The target is a DUF721 domain-containing protein from Chitinophagaceae, possibly just one domain of it.

Target sequence: MNSEMNMGEAMQAFLNKSKLKKGIQAQQLTEVWENMMGKTVARYTEKLQLVNHTLFISTHVAPLRHELMYQRETIMQRVNEILGADTVKEVVIR

Starting nanobody, numbered sequentially along the chain: QVQLVESGGGLVQPGGSLRLSCAASGFTFSDHYMSWVRQAPGEGFEWVSSIYVNGGKYDGDSAKGRFTTSRDDAKNTLYLQMSNLQPEDTGVYYCATWVVDSSGGLRPSWGQGTQVTVSS

Folding the sequences together gives this model.
Amino acid sequence: MNSEMNMGEAMQAFLNKSKLKKGIQAQQLTEVWENMMGKTVARYTEKLQLVNHTLFISTHVAPLRHELMYQRETIMQRVNEILGADTVKEVVIR
Amino acid sequence: QVQLVESGGGLVQPGGSLRLSCAASGFTFSDHYMSWVRQAPGEGFEWVSSIYVNGGKYDGDSAKGRFTTSRDDAKNTLYLQMSNLQPEDTGVYYCATWVVDSSGGLRPSWGQGTQVTVSS
């Protein structure tokens, strides 16, 4: 291993400790979601919320909820690739 | 008008390979999460795979290790490369995406499908 923590990882650790973390993560969550699912699906996602390592994804579109339930683990992996390891440990579709 | 046209299906022997294509029009393809689903005779729909706008993929259990989805945004085309096909893979394969209808509601859209038959 070249290093245990590169500059990107160090910056993310710092942000996770700051009192501004929630606002930065909320913006990052919205951007990640849109870059995964596209503008149309993102528009019909009512809420994205990260609470205690649980990512809540809310939509009024029932068939979309059903589809997303199969993808929870992949969603977790993709979000963590951008926001940092262990940021999300569980995904709940509601 | 949104159109999705699947092609590339056919009859293959067990262990064989096929490449499916889905030509898309009527929407901005590069902005849409795309999926492959299938339906075996007398069965419900099964999710095969999805490809996200950013290039990430979800593979259903039936697809892991055997199927590879890809997209060519310049050609508005979704692909499914299938290998080591088995009789249980027989069915009609559809490409699908989410679109906004005339009432402003979000709904799935899919094509007519392409038949894949795996038989000796």
């Amino acid at each position: 291993m070249n290093s245990e923590m590169n500059m990107g990882e160090a910056m993310q650790a710092f942000l996770n400790k700051s009192k501004l973390k929630k606002g930065i993560q909320a913006q990052q969550l919205t951007e990640v979601w849109e870059n995964m699912m596209g503008k149309t699906v993102a528009r019909y996602t009512e809420k994205l919320q990260l609470v205690n390592h649980t990512l809540f994804i809310s939509t009024h579109v029932a068939p979309l909820r059903h589809e997303l339930m199969y993808q929870r683990e992949t969603i977790m992996q993709r979000v963590n690739e951008i926001l940092g390891a262990d940021t999300v440990k569980e995904v709940v579709i509601r | 008008q949104v159109q999705l046209v699947e092609s590339g299906g056919g009859l293959v022997q067990p262990g064989g390979s096929l490449r499916l294509s889905c030509a898309a029009s009527g929407f901005t393809f590069s902005d849409h999460y795309m999926s492959w689903v299938r339906q075996a005779p007398g069965e419900g729909f099964e999710w095969v795979s999805s490809i996200y706008v950013n290039g990430g993929k979800y593979d259903g259990d039936s697809a892991k290790g055997r199927f590879t989805t890809s997209r060519d945004d310049a050609k508005n085309t979704l692909y499914l490369q299938m290998s080591n096909l088995q009789p249980e893979d027989t069915g009609v394969y559809y490409c699908a995406t989410w679109v906004v209808d005339s009432s402003g509601g979000l709904r799935p859209s899919w094509g007519q499908g392409t038949q894949v038959t795996v038989s000796s």

The structures and binding effects here are all model predictions, and experiments might tell a different story.

Let's begin with V53M, in the binder's CDR2. The valine lay against target M36 and G38, and its backbone hydrogen-bonded to that of M36. With methionine, predicted affinity decreased. The model could not place this variant reliably, so there were no contacts to explain why.

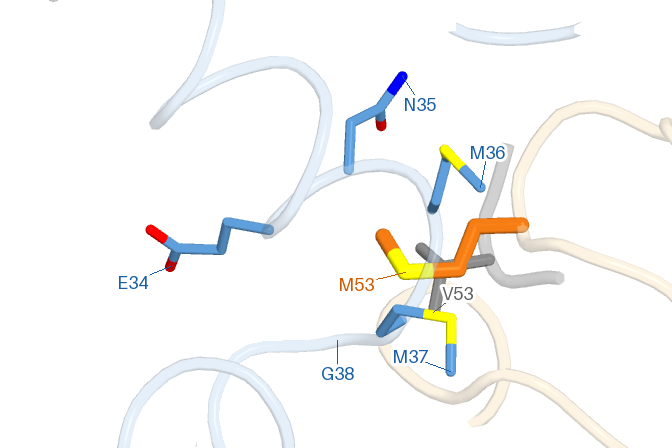
V53M near target M36 and G38, with the old side chain in gray, the new one in orange and target residues in blue. The close-ups each come from a single predicted structure, whose polar contacts are dashed; the text counts only contacts that most of the models share.

V53N replaced the same valine, beside target M36 and G38, with a small polar residue. Again predicted affinity went down and the pose was uncertain. The cause remained open, and the starting design stayed the current lead.

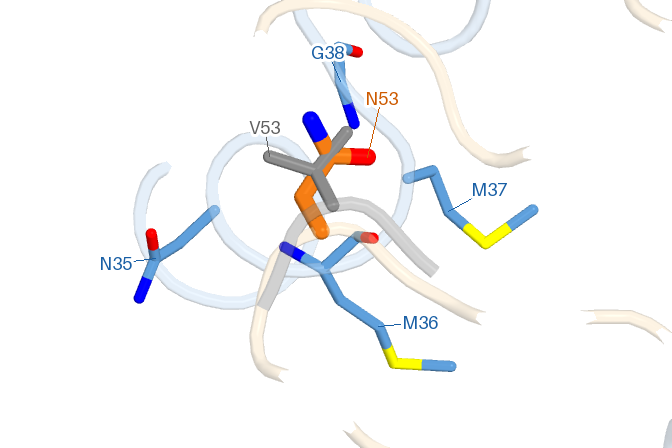
V53N beside target N35, M36, M37 and G38.

Next came S35Y/L106P. Binder S35, in CDR1, only grazed target E67, while L106, in CDR3, rested on target Y44 and V61. The pair lowered predicted affinity, and no convincing pose emerged. Tyrosine adds bulk and proline constrains a backbone, but this variant could not separate the two.

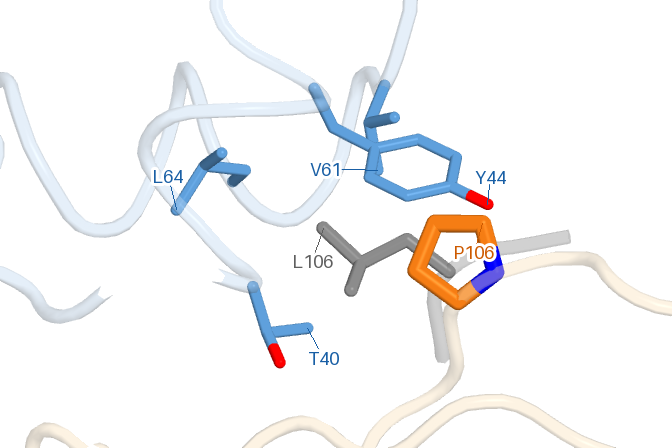
L106P, with the variant overlaid on the earlier design's pose, near target Y44, V61 and L64.

Y58A removed a CDR2 ring that lay across target Y70, Q71 and T74. Predicted affinity increased greatly, and this became the current lead. Alanine still touched Q71 and T74. Elsewhere, binder S35 gained a hydrogen bond to target E67, while the framework residue W47 lost its packing there. Perhaps the ring had kept the binder from settling against this helix. A residue can make contacts and still be in the way.

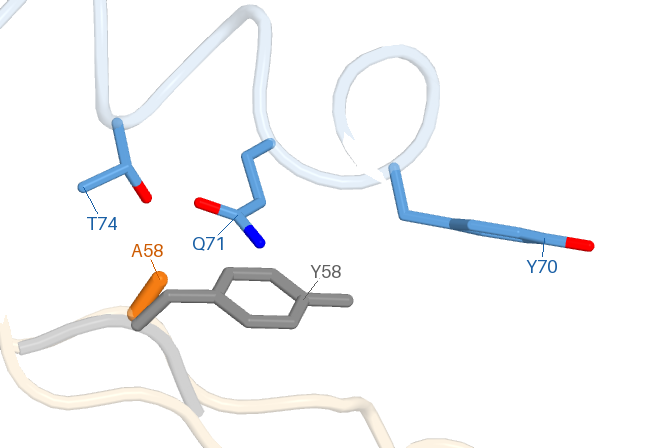
Y58A facing target Y70, Q71 and T74.

On that background, L106P was tried alone, again replacing the leucine on target Y44 and V61. The result was a large decrease in predicted affinity, with no dependable pose. Proline probably could not cover this hydrophobic patch as leucine did, and it may also have distorted the loop.

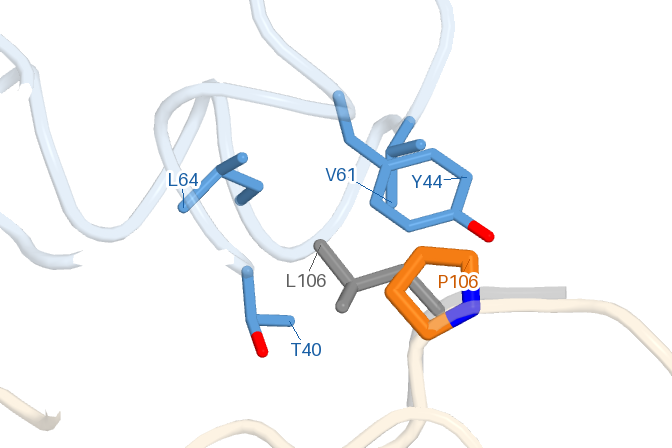
L106P among target T40, Y44, V61 and L64.

Y52N/L106I changed two loops at once. In CDR2, Y52 packed against target M36, M37 and T74 and hydrogen-bonded to Q71, while L106 held its place on target Y44 and V61. Predicted affinity fell sharply, and the binder's placement was again unresolved. Losing the ring could have been responsible, as could moving the leucine's branch closer to the backbone.

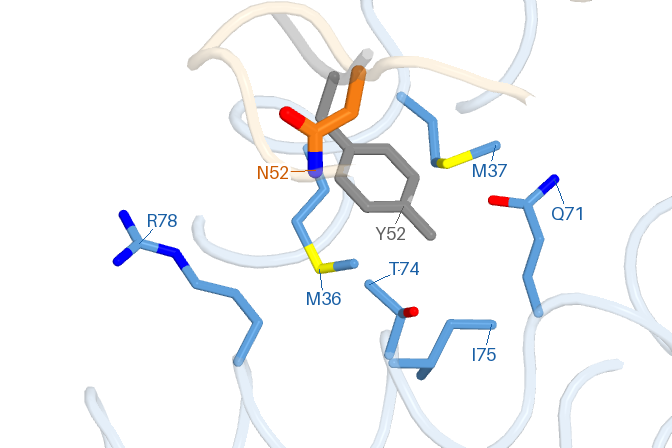
Y52N near target M36, M37, Q71 and T74.

Now consider N54D/P108K. Binder N54, in CDR2, touched target N35 and shared a backbone hydrogen bond with it, whereas P108, in CDR3, had no lasting contact. Predicted affinity increased, and both mutations were carried forward. D54 kept the old contacts and added a salt bridge to target R78, which binder Y52 now touched too. K108 formed a salt bridge with target E67. Each new charge met an opposite one, a plausible source of the gain, though their shares were unknown.

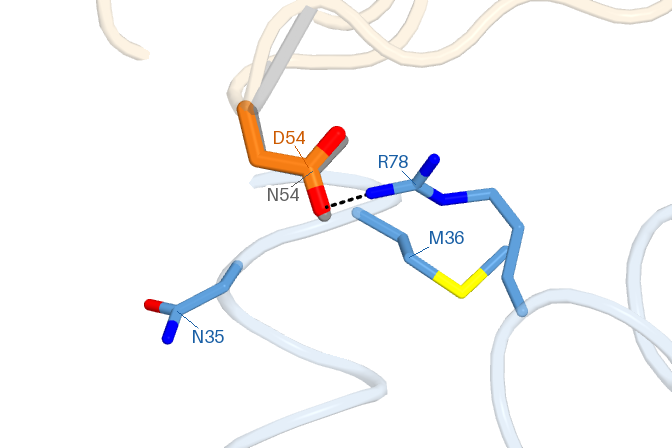
N54D beside target N35, M36 and R78.

Y52Q replaced the tyrosine that now spanned target M36, M37, T74 and R78 and hydrogen-bonded to Q71. Here predicted affinity decreased. Glutamine touched M36 and hydrogen-bonded to R78, but gave up M37, T74 and Q71. Binder S50 and A58 also lost contacts with Q71, and binder V53 its packing on M36. A flexible amide apparently could not replace a broad ring that also supported its neighbours.

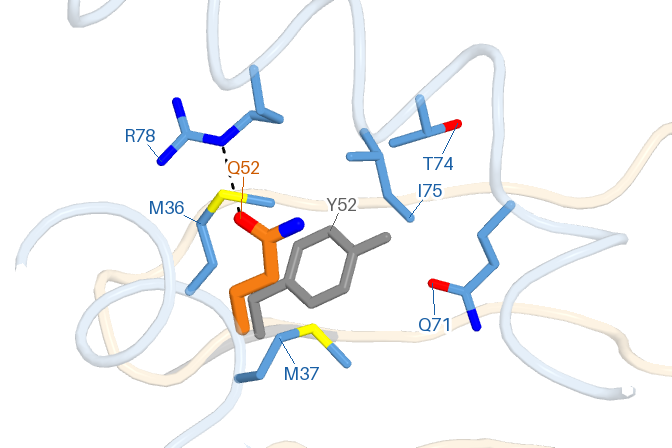
Y52Q among target M36, M37, Q71, T74 and R78.

K108Y exchanged the lysine paired with target E67 for an aromatic residue. A decrease in predicted affinity followed. Tyrosine still lay against E67, but the salt bridge was gone, which suggests that the positive charge mattered more than simply touching the glutamate.

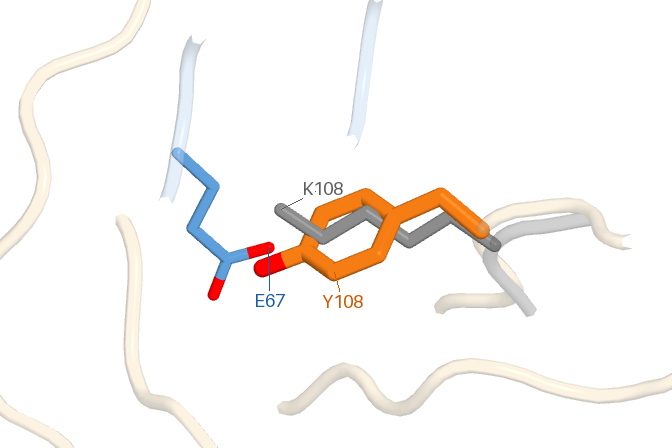
K108Y next to target E67.

G105R put a long side chain on a CDR3 residue that only brushed target Y44. Predicted affinity was essentially unchanged, so the current lead stood. Arginine also just brushed Y44, although binder V53 picked up a contact with target N35. The new charge seemingly had no partner within reach.

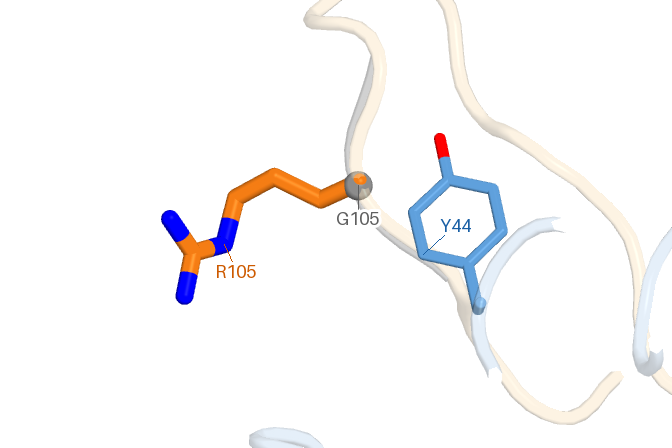
G105R near target Y44.

In D31N/V100I, the CDR1 aspartate had been at the fringe of target M37, G38 and K39, and the CDR3 valine had rested on target Y44. Predicted affinity held about steady, and neither mutation was kept. N31 remained peripheral, while I100 extended to target T40 and R43 as well as Y44. Touching more of the surface brought no evident benefit.

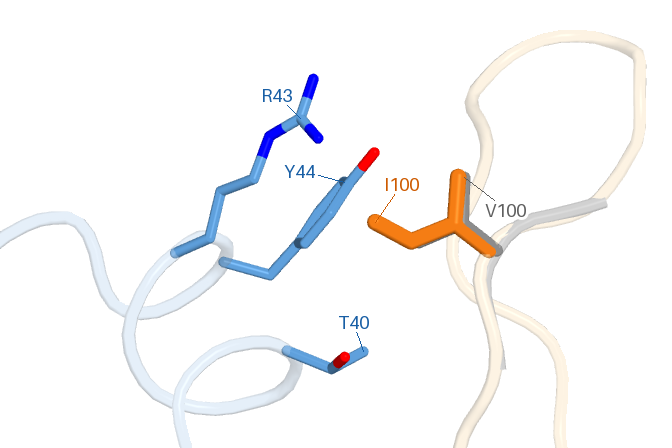
V100I against target T40, R43 and Y44.

V100A/G105S shortened that valine on target Y44 and gave a hydroxyl to position 105, which skimmed the same ring. Once more, predicted affinity hardly moved, and the current lead stayed. Alanine still packed on Y44, and serine remained marginal. Position 100 seemed content with small or medium aliphatic residues.

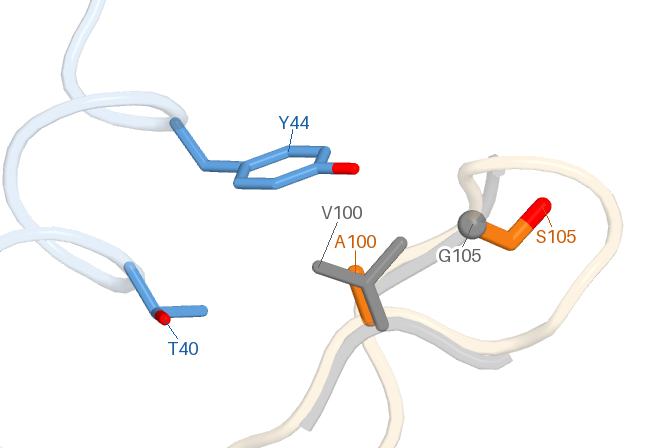
V100A/G105S near target T40 and Y44.

Then came G56L/K108P. The CDR2 glycine had only faint contact with target R78, and the lysine formed the salt bridge to target E67. Predicted affinity decreased steeply. Leucine packed on target T74 and R78, and binder D31 and D54 gained contacts, but proline left E67 without that bridge. Binder Y33, W47 and S50 all lost interactions with target Q71. The missing charge probably contributed, as K108Y suggested, though leucine may also have shifted the binder.

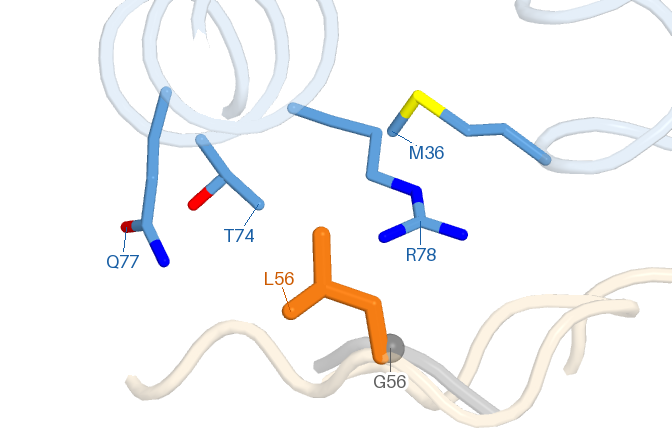
G56L near target M36, T74, Q77 and R78.

W98Y/S103R altered two CDR3 positions. The tryptophan sat among target V41, P63, L64 and E67 and hydrogen-bonded to E67, while the serine had no consistent contact. Predicted affinity rose, making this variant the current lead. Y98 traded V41 for V61, kept the other contacts and added hydrogen bonds to the target backbone at P63 and L64. Binder D31 engaged target G38 and the K39 backbone, and binder W47 returned to E67. Since R103 stayed off the target, tyrosine's mix of ring and hydroxyl was the likelier explanation, but neither mutation was tested alone.

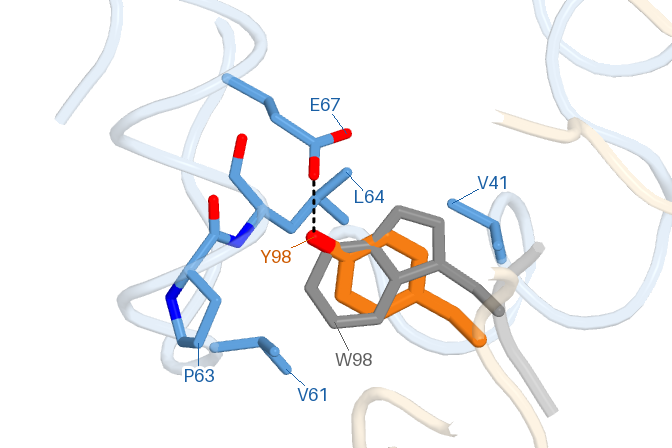
W98Y among target V41, V61, P63, L64 and E67.

Y52N/G104T revisited the ring on target M36, M37, Q71, T74 and R78, along with a CDR3 glycine whose backbone hydrogen-bonded to target Y44. This time predicted affinity decreased. Asparagine hydrogen-bonded to Q71 but lost all the packing, and threonine made no stable contact. Despite some new packing elsewhere, binder Y33 lost its bond to Q71, and D31 its hold on target G38 and K39. As with Y52Q, an amide seemed a poor substitute for the ring, although G104T may have played a part.

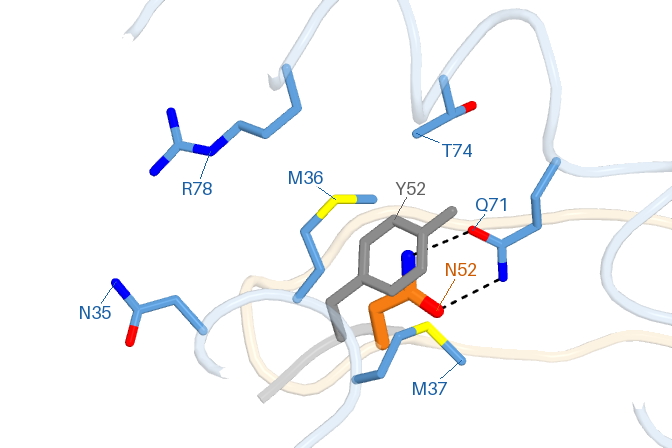
Y52N near target M36, M37, Q71, T74 and R78.

S35I/V53Q replaced the serine hydrogen-bonded to target E67 and the valine on target M36. Predicted affinity stayed about level, and the variant was set aside. Isoleucine packed on E67, while glutamine kept the backbone bond to M36 and leaned on target G38. Binder D31 and W47 lost some contacts. So valine was not essential at position 53 in this setting, and the contacts did not reveal why methionine and asparagine had fared differently in the starting design.

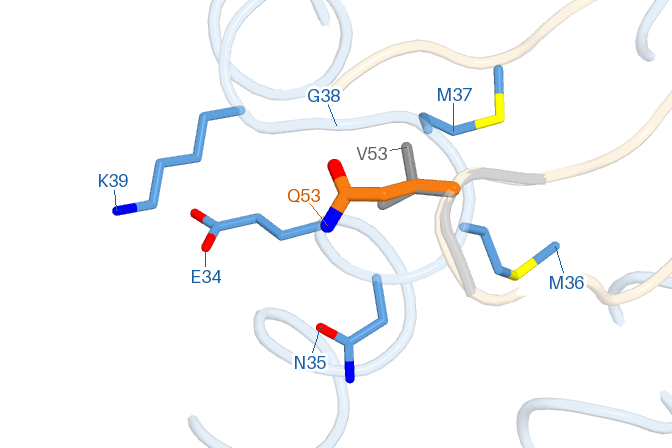
V53Q alongside target N35, M36, M37 and G38.

D54Q neutralized the aspartate that lay on target N35 and paired with target R78. There was little change in predicted affinity, and the current lead remained. Glutamine kept the backbone bond to N35 and added another hydrogen bond to it. Binder Y52 let go of R78, but the backbone of binder G55 bonded to it, and V53 gained packing. These contacts may have made up for the salt bridge.

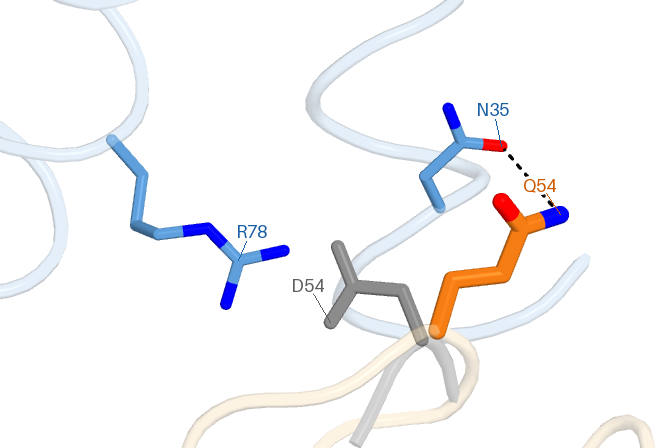
D54Q with target N35 and R78.

G56K/G104P replaced two glycines, one at the edge of target R78 and the other bonded through its backbone to target Y44. Predicted affinity came out much the same, so neither was adopted. Lysine formed a salt bridge with target E81 but also pressed against the like-charged R78, and those effects may have cancelled. Proline lost the Y44 bond, which thus looked dispensable, although several other contacts shifted too.

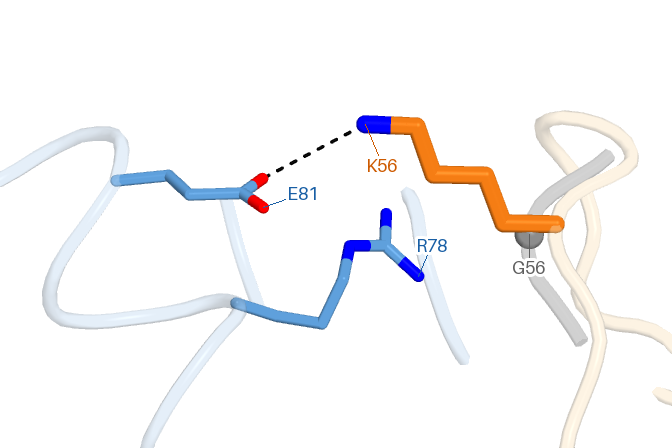
G56K with target R78 and E81.

Y98L/G104D changed the tyrosine that packed on target V61, P63, L64 and E67 and hydrogen-bonded to P63, L64 and E67, plus the glycine bonded to target Y44. Predicted affinity dropped a long way. Leucine kept only the packing on L64 and E67, and aspartate made no lasting contact. Some new packing appeared elsewhere, but binder D31 lost its contacts and Y33 its bond to target Q71. Because the Y44 bond had been lost before at no net cost, position 98 was the stronger suspect, though the new charge could also have hurt.

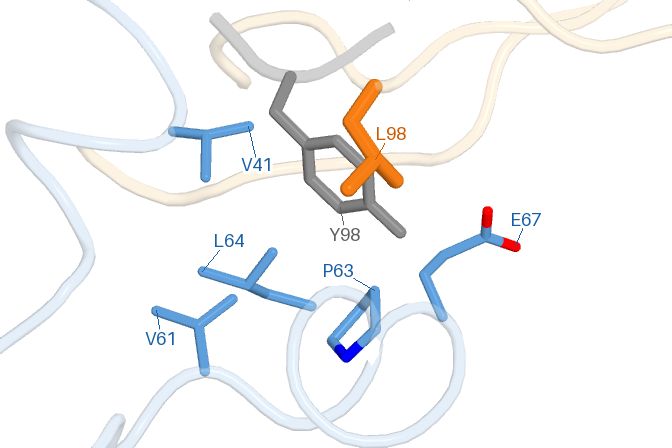
Y98L among target V41, V61, P63, L64 and E67.

The best design overall was therefore the one reached with W98Y/S103R, carrying N54D/Y58A/W98Y/S103R/P108K. Its modelled interface was confident, and its predicted affinity was far above that of the start.

Final sequence: QVQLVESGGGLVQPGGSLRLSCAASGFTFSDHYMSWVRQAPGEGFEWVSSIYVDGGKADGDSAKGRFTTSRDDAKNTLYLQMSNLQPEDTGVYYCATYVVDSRGGLRKSWGQGTQVTVSS

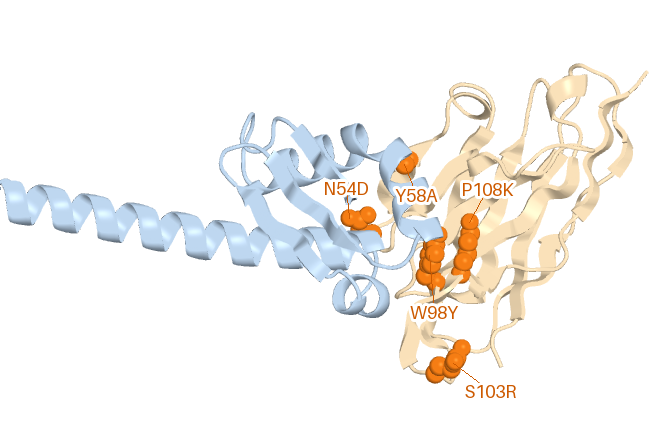
The final complex, with the target in pale blue, the binder in pale orange and the side chains that differ from the start as orange spheres.

So what does this target want from a binder? The predictions favor an aromatic ring at binder position 52, covering target M36 and M37 and hydrogen-bonding to Q71. They favor tyrosine at 98, where it can both pack and hydrogen-bond around target P63, L64 and E67, and leucine at 106 on target Y44 and V61. Position 58 is best kept small, as alanine, and 108 positive, facing target E67. Binder Y33 and W47, never mutated, complete the contacts around target E67 and Q71.

Binder positions 53 and 54 pair their backbones with target M36 and N35. Valine or glutamine served at 53, and aspartate or glutamine at 54, while positions 100 and 105 were forgiving. The predictions argue against amides at 52, a bulky ring at 58, proline at 106 and an uncharged residue at 108. They also call for caution with leucine at 98 and with methionine or asparagine at 53.